# Nanobody substitutions against a bacterial RusA endonuclease

The target is a bacterial RusA family crossover junction endodeoxyribonuclease.

Target sequence: MIEFTIPGEPTGKARPVVTKTGAFTPKKTVLYENLVKTVYSGEILDGFLEANIKAYYAIPKSKPKNKKELMKQGVIRPDKKPDCDNVAKIILDALNGIAYADDKQVVRLTVEKWYSDKPRVEVVLSSVLGRCVFNDH

Starting nanobody (VHH), numbered sequentially along the chain: QVQLQESGGGLVQAGGSLRLSCVASGRTSGLSFFVWFRQAPGKERKFVAAILDDPTMYAESVKGRFTISRDNAKNTVHLQMNSLKPEDTAVYYCHSIDYGTNEHYWGKGTQVTVSS

Predicted starting complex, target first:
């Protein structure tokens, strides 16, 4: 089990609109991907993996105090971009060759969106263990 | 192939300023992303600031006080640290990654000590 935290607001892997002149990845997306690679300090993991991702979005300053408290408590959840799939995609793609050889090794993925006054993304990578064996008495 | 060397650390009183520099040497053509980390005694290494060409990112605890910048002509990244607090006391490490090889490079660190 390897746990790490990516500082800053959750960022998603959005594909740019492709024009006749080409396609490019936005510089902020590239910055975030490099940050993911940098904060990961674990070994390369072999075998089947599970990834659990908790994305903490900044609480909007413009909201009334009572709604801000509900957001901190997890009663009001983020209904804004980036979406769960895009958060997972940018993180799992960035970890190719870093945390594992290929993100196809990730066979179980959980992504949750929360508000927090400390925007960040928390990630847990775990090996998928063999089946449990129980004895009958 | 790539060496990172930090400088500019030292002892300063609270409210003071320091300017850290990180000079990259060797095969630097693939380096476009630089990060400052810091590590206080007995604590985990923490993110401070990052720069990728123009876009920057800061830890919440240093926003408005610290500024990261780079001088591409000199292969140097700077961290201007203003309004320093005792909580900023740490060894500051410069870090970069080569996009083409996914190689990580670390400097040896420079000590910053902020006295009250």
């Amino acid at each position: 089990m390897i746990e790490f935290t990516i500082p800053g607001e959750p960022t998603g892997k959005a594909r740019p609109v492709v024009t006749k002149t080409g396609a490019f990845t936005p510089k902020k997306t590239v910055l975030y991907e490099n940050l993911v690679k940098t904060v990961y300090s674990g070994e390369i993991l072999d075998g089947f993996l599970e990834a659990n991702i908790k994305a903490y979005y900044a609480i909007p300053k413009s909201k009334p105090k009572n709604k801000k408290e509900l957001m901190k408590q997890g009663v009001i959840r983020p209904d804004k971009k980036p979406d769960c799939d895009n958060v997972a995609k940018i993180i799992l793609d960035a970890l190719n060759g870093i945390a594992y050889a290929d993100d196809k090794q990730v066979v179980r993925l959980t992504v949750e969106k929360w508000y927090s006054d400390k925007p960040r993304v928390e990630v847990v990578l775990s090996s998928v263990l063999g089946r449990c064996v129980f004895n009958d008495h | 192939q790539v060496q990172l060397q930090e400088s500019g650390g030292g002892l300063v009183q609270a409210g003071g300023s320091l300017r850290l520099s990180c000079v990259a040497s060797g095969r630097t053509s693939g380096l476009s992303f630089f990060v400052w980390f810091r590590q206080a005694p007995g604590k985990e290494r923490k993110f401070v600031a990052a720069i990728l060409d123009d876009p920057t990112m800061y830890a919440e605890s240093v926003k408005g006080r610290f500024t990261i910048s780079r001088d591409n002509a000199k292969n140097t990244v700077h961290l201007q640290m203003n309004s320093l607090k005792p909580e900023d006391t740490a060894v500051y490490y410069c870090h970069s990654i080569d996009y083409g090889t996914n190689e990580h490079y670390w400097g040896k660190g420079t000590q910053v000590t902020v006295s009250s």

All structures and effects on binding here are computed, reflecting a prediction model's assessment of the interface rather than any measurement.

## Ile97Leu

How does Ile97Leu, in the binder's CDR3, compare with the starting design?

Result: The modelled interface improves, and this variant becomes the incumbent. Leucine rests against the target's Asn34 and Lys37, as isoleucine does, while binder His104 gains contact with target Thr38. Moving the side chain's branch point may give a better fit against this helix.

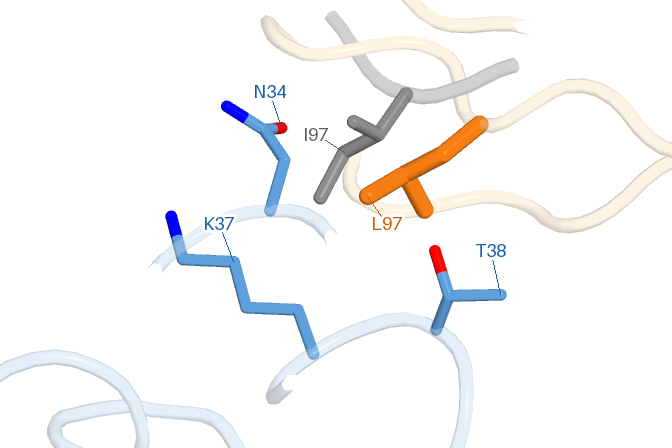
Ile97Leu near Asn34, Lys37 and Thr38, with the old side chain gray, the new one orange and target residues blue. In every panel, a dashed line is a polar contact in that particular model; only those that persist from model to model count as bonds in the text.

## Leu97Arg

What happens when Leu97Arg puts a positive charge at the same position?

Result: The variant ranks higher and takes over as incumbent. Arginine hydrogen-bonds to target Asn34, which leucine's side chain cannot do, and still lies against Lys37. That bond plausibly outweighs both the nearby like charge and the loss of binder Tyr99's packing against Asn34.

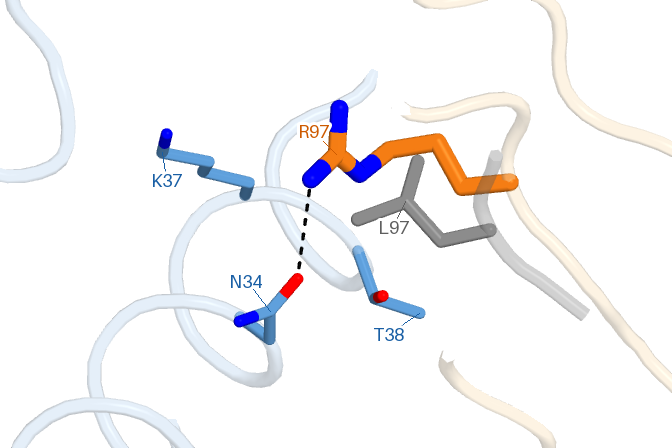
Leu97Arg beside target Asn34, Lys37 and Thr38.

## Leu52Tyr/Pro55Ala/Tyr99Lys/Gly100Tyr

How does the incumbent respond to Leu52Tyr/Pro55Ala/Tyr99Lys/Gly100Tyr, spread over CDR2 and CDR3?

Result: The modelled interaction gets stronger, so all four substitutions are carried forward. Tyr52 keeps leucine's contacts with target Val30 and Leu31 and also reaches Lys27. Ala55 retains proline's contact with Lys27 but gives up Leu31, while binder Asp53 gains packing and a salt bridge with Lys27.

Tyr99 only grazes target Asn34, and neither Lys99 nor either residue at 100 engages the target steadily. This points toward CDR2, although no single substitution can take the credit.

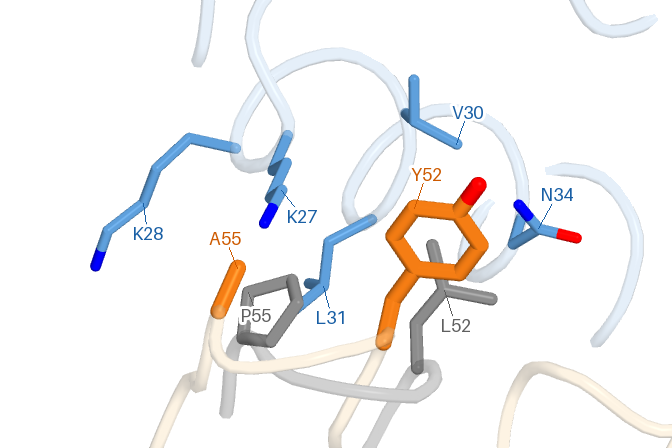
Leu52Tyr and Pro55Ala with target Lys27, Lys28, Val30, Leu31 and Asn34.

## Met57Arg/Arg97Leu/Thr101Ser/His104Leu

What follows from Met57Arg/Arg97Leu/Thr101Ser/His104Leu, with one change in CDR2 and three in CDR3?

Result: The modelled interface deteriorates sharply, and the incumbent stays. The binder adopts a different pose. Whereas Met57 sits against target Gly8, Leu31 and Leu35, Arg57 hydrogen-bonds to Asn34 and lies by Thr38 and the like-charged Lys37.

Leu97 loses arginine's contacts and merely brushes Leu35, position 104 moves from Thr38 to Lys27 and Leu31, and position 101 remains unengaged. Putting a charge on a hydrophobic patch may contribute, but so may undoing the gain at 97.

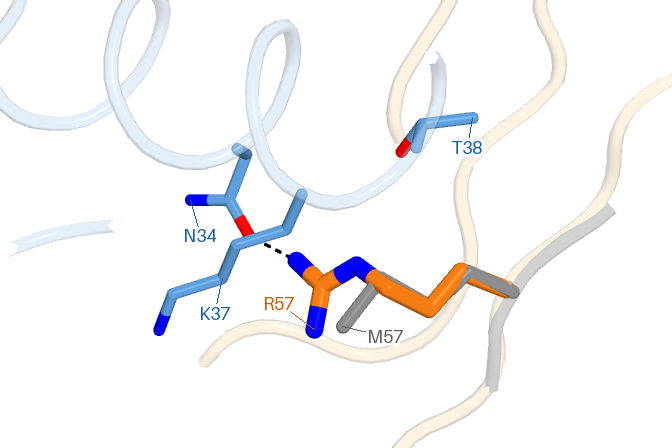
Met57Arg near target Asn34, Lys37 and Thr38, with the old binder laid onto the new pose.

## Arg97Ser

How does a small polar side chain fare in Arg97Ser?

Result: This variant ranks lower and is dropped. Serine seems too short to replace arginine's hydrogen bond to target Asn34 or its contact with Lys37, and it makes no steady contact at all. Binder His104 also leaves Thr38, and a new contact between binder Glu60 and target Pro119 does not compensate.

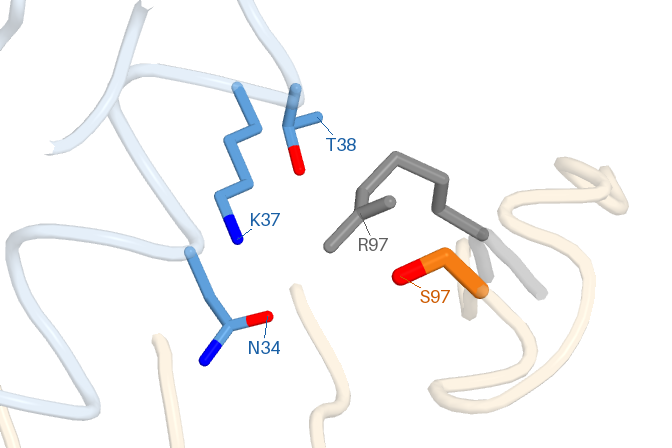
Arg97Ser with target Asn34, Lys37 and Thr38.

## Phe33Ser/Ala50Asn/Asp53Leu/Thr56Val

What is the combined effect of Phe33Ser/Ala50Asn/Asp53Leu/Thr56Val across CDR1 and CDR2?

Result: The ranking is about the same, so the incumbent remains. Ser33 gives up phenylalanine's contacts with target Leu31 and Leu35 but hydrogen-bonds to Asn34, as binder Ser32 now does too. Asn50 meets Leu31 more fully than alanine, Leu53 touches Lys27 without a salt bridge, and Val56, like threonine, only skims Leu31.

Binder Met57 loses its contacts with Gly8, Leu31 and Leu35. The new interactions may offset these losses.

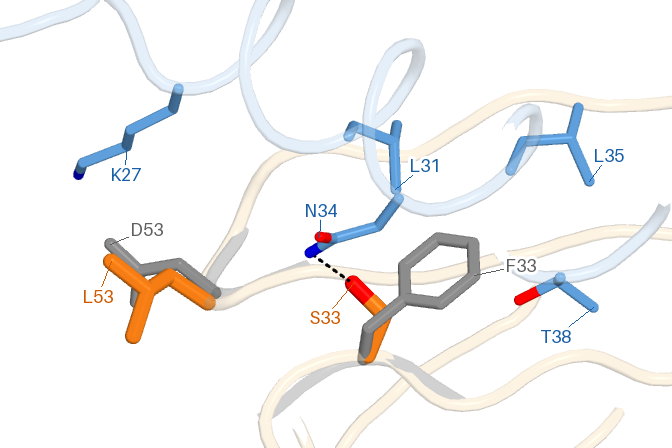
Phe33Ser and Asp53Leu with target Lys27, Leu31, Asn34, Leu35 and Thr38.

## Asp53Gln

What does removing a CDR2 charge through Asp53Gln do?

Result: The modelled interaction is essentially unchanged, and Asp53 is kept. Glutamine stays against target Lys27 without the salt bridge. That bridge appears dispensable, perhaps because binder Asp54 pairs with the same lysine.

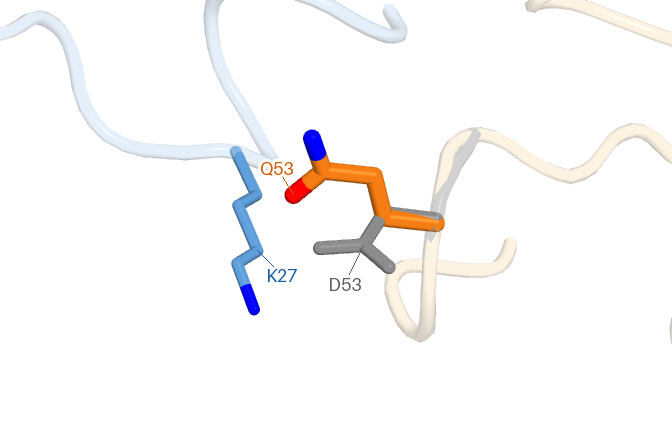
Asp53Gln beside target Lys27.

## Tyr52Arg

How does Tyr52Arg, exchanging a CDR2 ring for a positive side chain, compare?

Result: The modelled interaction gets weaker, and Tyr52 stays. Of tyrosine's partners, target Lys27, Val30 and Leu31, arginine keeps only Val30. Binder Phe33 also loses Leu31, and Asp53 parts from Lys27. A broad ring probably covers these nonpolar surfaces, including the lysine's hydrocarbon stem, better than a flexible charged chain.

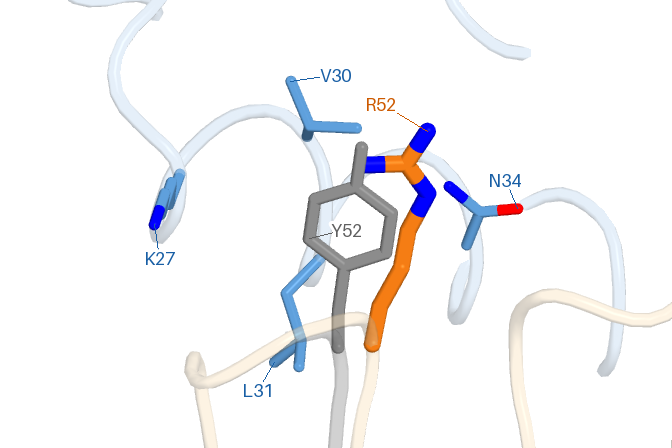
Tyr52Arg with target Lys27, Val30, Leu31 and Asn34.

## Tyr52Glu

And how does a negative charge fare in Tyr52Glu?

Result: It too ranks below the incumbent and is discarded. Glutamate replaces all of tyrosine's packing with a hydrogen bond to target Asn34. The binder also loses Asp53's salt bridge with Lys27 and framework Phe37's contact with Thr38. Since both charges rank lower, nonpolar coverage is the likely need here.

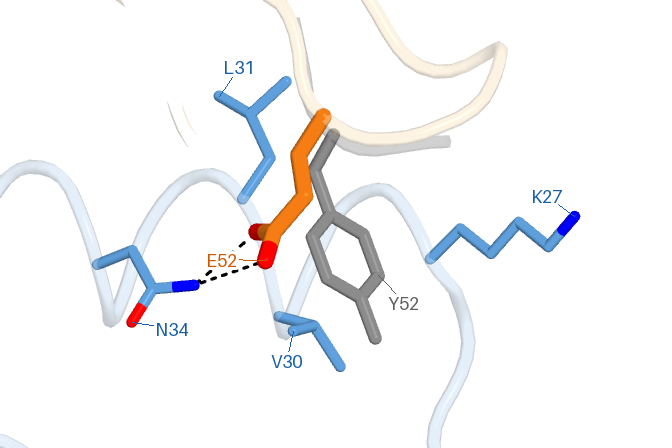
Tyr52Glu with target Lys27, Val30, Leu31 and Asn34.

## Ala55Gly

What happens when Ala55Gly removes a methyl group from CDR2?

Result: The variant ranks far lower, leaving the incumbent in place. Alanine sits against target Lys27, whereas glycine only grazes Lys27 and Leu31. The pose shifts, binder Tyr52 and Asp53 lose their packing against Lys27, and Met57 leaves Gly8. Glycine may loosen a loop that alanine or the original proline holds in shape.

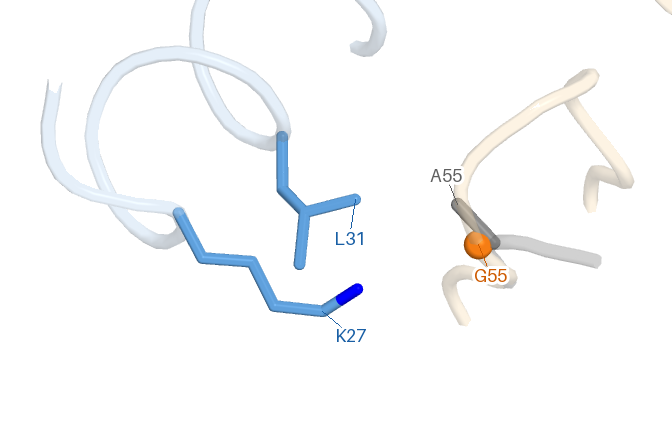
Ala55Gly near target Lys27 and Leu31, with the old binder laid onto the new pose.

## Phe33His/Ile51Pro/Asp53Asn/Asp54Leu

How does Phe33His/Ile51Pro/Asp53Asn/Asp54Leu, spanning CDR1 and CDR2, affect the design?

Result: The modelled interface deteriorates greatly, and none of these substitutions is kept. The variant cannot be placed reliably, so its contacts are unknown. In the incumbent, Phe33 covers target Leu31, Asn34 and Leu35, Ile51 brushes Leu31, and both aspartates pair with Lys27. Proline could distort the backbone, or losing both acids could matter, but the causes cannot be separated.

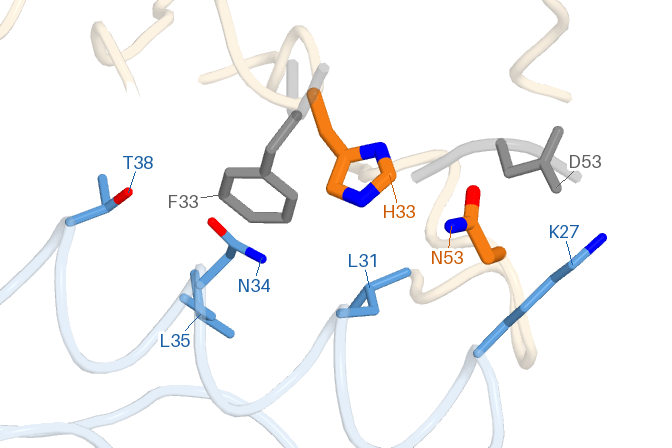
Phe33His and Asp53Asn with target Lys27, Leu31, Asn34, Leu35 and Thr38, the variant laid onto the earlier design's pose.

## Asp54Ser

What is the effect of Asp54Ser in CDR2?

Result: The modelled interface holds roughly level, and the incumbent is retained. Serine replaces the salt bridge to target Lys27 with a hydrogen bond. A neutral polar partner seems sufficient, at least while binder Asp53 supplies a charge.

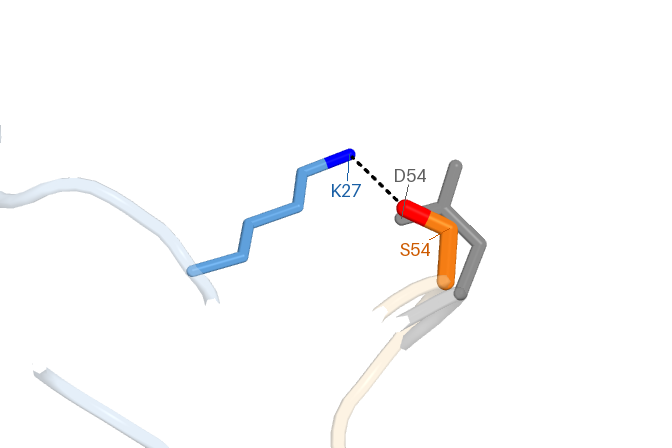
Asp54Ser beside target Lys27.

## Ile51Thr

How does Ile51Thr, a smaller and more polar choice in CDR2, fare?

Result: A weaker modelled interaction means that Ile51 stays. Both residues make only glancing contact with target Leu31, so direct contacts do not explain the difference. Binder Phe33 loses Leu31, suggesting that isoleucine may help position other side chains.

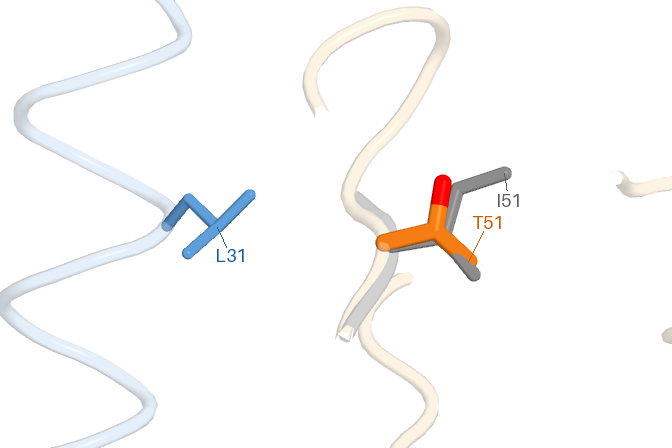
Ile51Thr near target Leu31.

## Thr56Asp

What does adding an acid to CDR2 with Thr56Asp achieve?

Result: The variant ranks about even with the incumbent and is not adopted. Threonine lightly touches target Lys28 and Leu31, while aspartate makes a hydrogen bond to Lys28 involving the backbone, with no salt bridge. Binder Phe37 loses Thr38, so gain and loss may cancel.

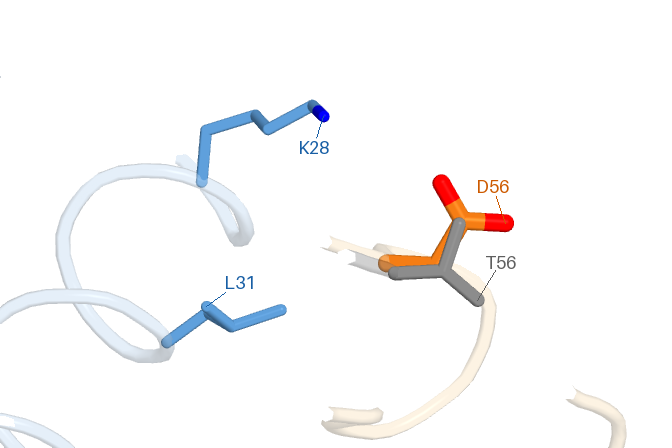
Thr56Asp with target Lys28 and Leu31.

## Phe33Glu

What happens when Phe33Glu replaces a CDR1 ring with an acid?

Result: Little changes in the modelled interaction's strength, and Phe33 remains. Glutamate keeps the contacts with target Leu31 and Asn34, and trades packing against Leu35 for a hydrogen bond to its backbone. As with the Ser33 variant, polar bonding may make up for the missing ring.

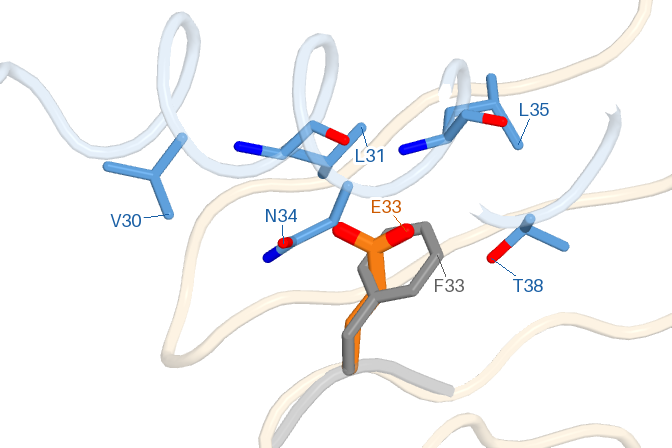
Phe33Glu with target Val30, Leu31, Asn34, Leu35 and Thr38.

## Arg97Tyr

How does an aromatic residue in CDR3 compare in Arg97Tyr?

Result: The modelled interface deteriorates, so Arg97 is kept. Tyrosine lies against target Lys37 and removes the like charge, but lacks arginine's hydrogen bond to Asn34. Bulk alone appears to be no substitute for that bond.

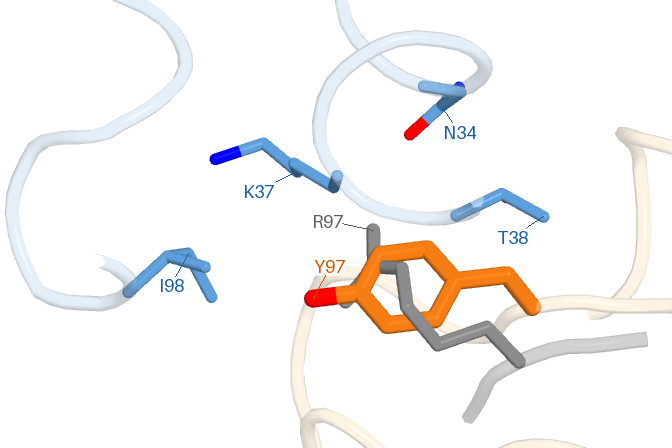
Arg97Tyr with target Asn34, Lys37, Thr38 and Ile98.

## Asp53Thr

What does a branched, neutral side chain do in Asp53Thr?

Result: The ranking hardly moves, and the incumbent stands. Threonine touches target Lys27 without aspartate's salt bridge. This matches glutamine and suggests that position 53 needs no charge while binder Asp54 is present.

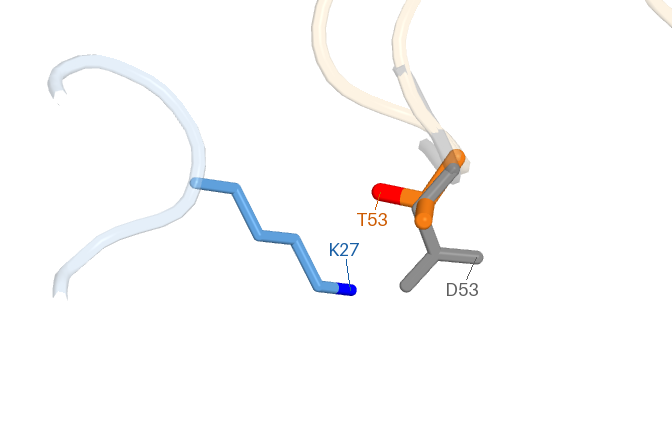
Asp53Thr beside target Lys27.

## Arg97Ile

How does restoring the starting CDR3 residue through Arg97Ile play out?

Result: The modelled interaction gets weaker, and the reversion is rejected. Isoleucine contacts target Lys37 and Thr38, and binder Asn102 gains contact with target Ile98, but the hydrogen bond to Asn34 disappears. Of the residues tried at 97, only arginine forms it, which probably explains its advantage.

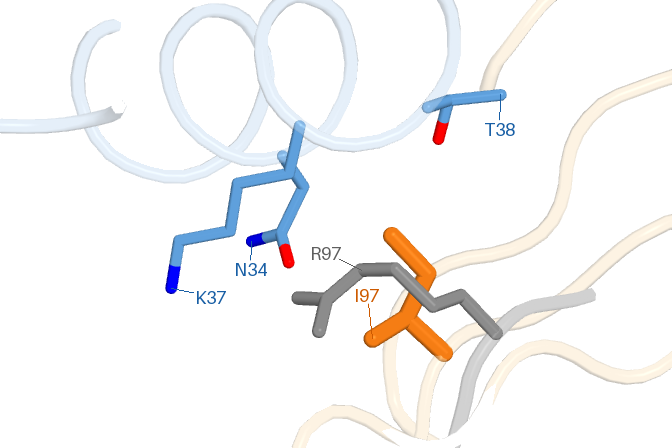
Arg97Ile with target Asn34, Lys37 and Thr38.

## The final design and what the predictions favor

The best design carries Leu52Tyr/Pro55Ala/Ile97Arg/Tyr99Lys/Gly100Tyr. It ranks far higher than the start, and its interface is predicted with confidence.

Final sequence: QVQLQESGGGLVQAGGSLRLSCVASGRTSGLSFFVWFRQAPGKERKFVAAIYDDATMYAESVKGRFTISRDNAKNTVHLQMNSLKPEDTAVYYCHSRDKYTNEHYWGKGTQVTVSS

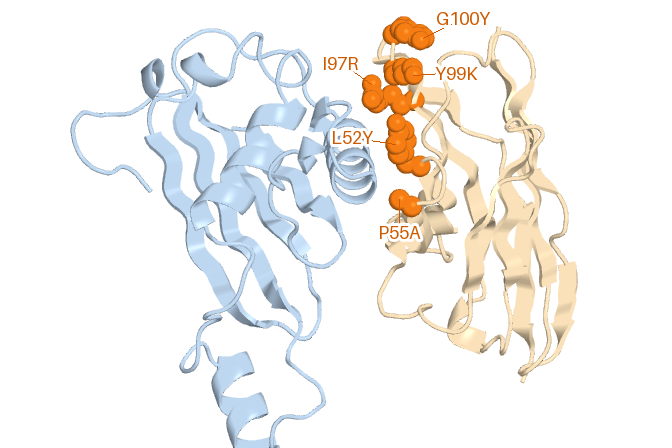
The whole final complex, with the target pale blue, the binder pale orange and side chains that differ from the start as orange spheres.

The predictions favor a binder that covers the target's helical surface from Lys27 to Thr38. At binder position 97 they prefer arginine, long enough to hydrogen-bond to Asn34 while lying along Lys37. At 52 they prefer tyrosine, spanning Lys27, Val30 and Leu31. Alanine at 55 and isoleucine at 51 appear to support this arrangement.

Binder Met57 and framework Phe47 supply nonpolar contacts around target Leu35, while Phe37, His95 and His104 meet Thr38, although none of these is tested alone. Position 33 accepts phenylalanine or a hydrogen-bonding glutamate, and 56 tolerates aspartate. Either Asp53 or Asp54 can give way to a neutral polar residue while the other pairs with Lys27.

The predictions argue against glycine at 55, either charge at 52, threonine at 51, and short or purely packing side chains at 97. Arginine at 57, proline at 51 and removal of both aspartates also warrant caution, though each appears only alongside other substitutions.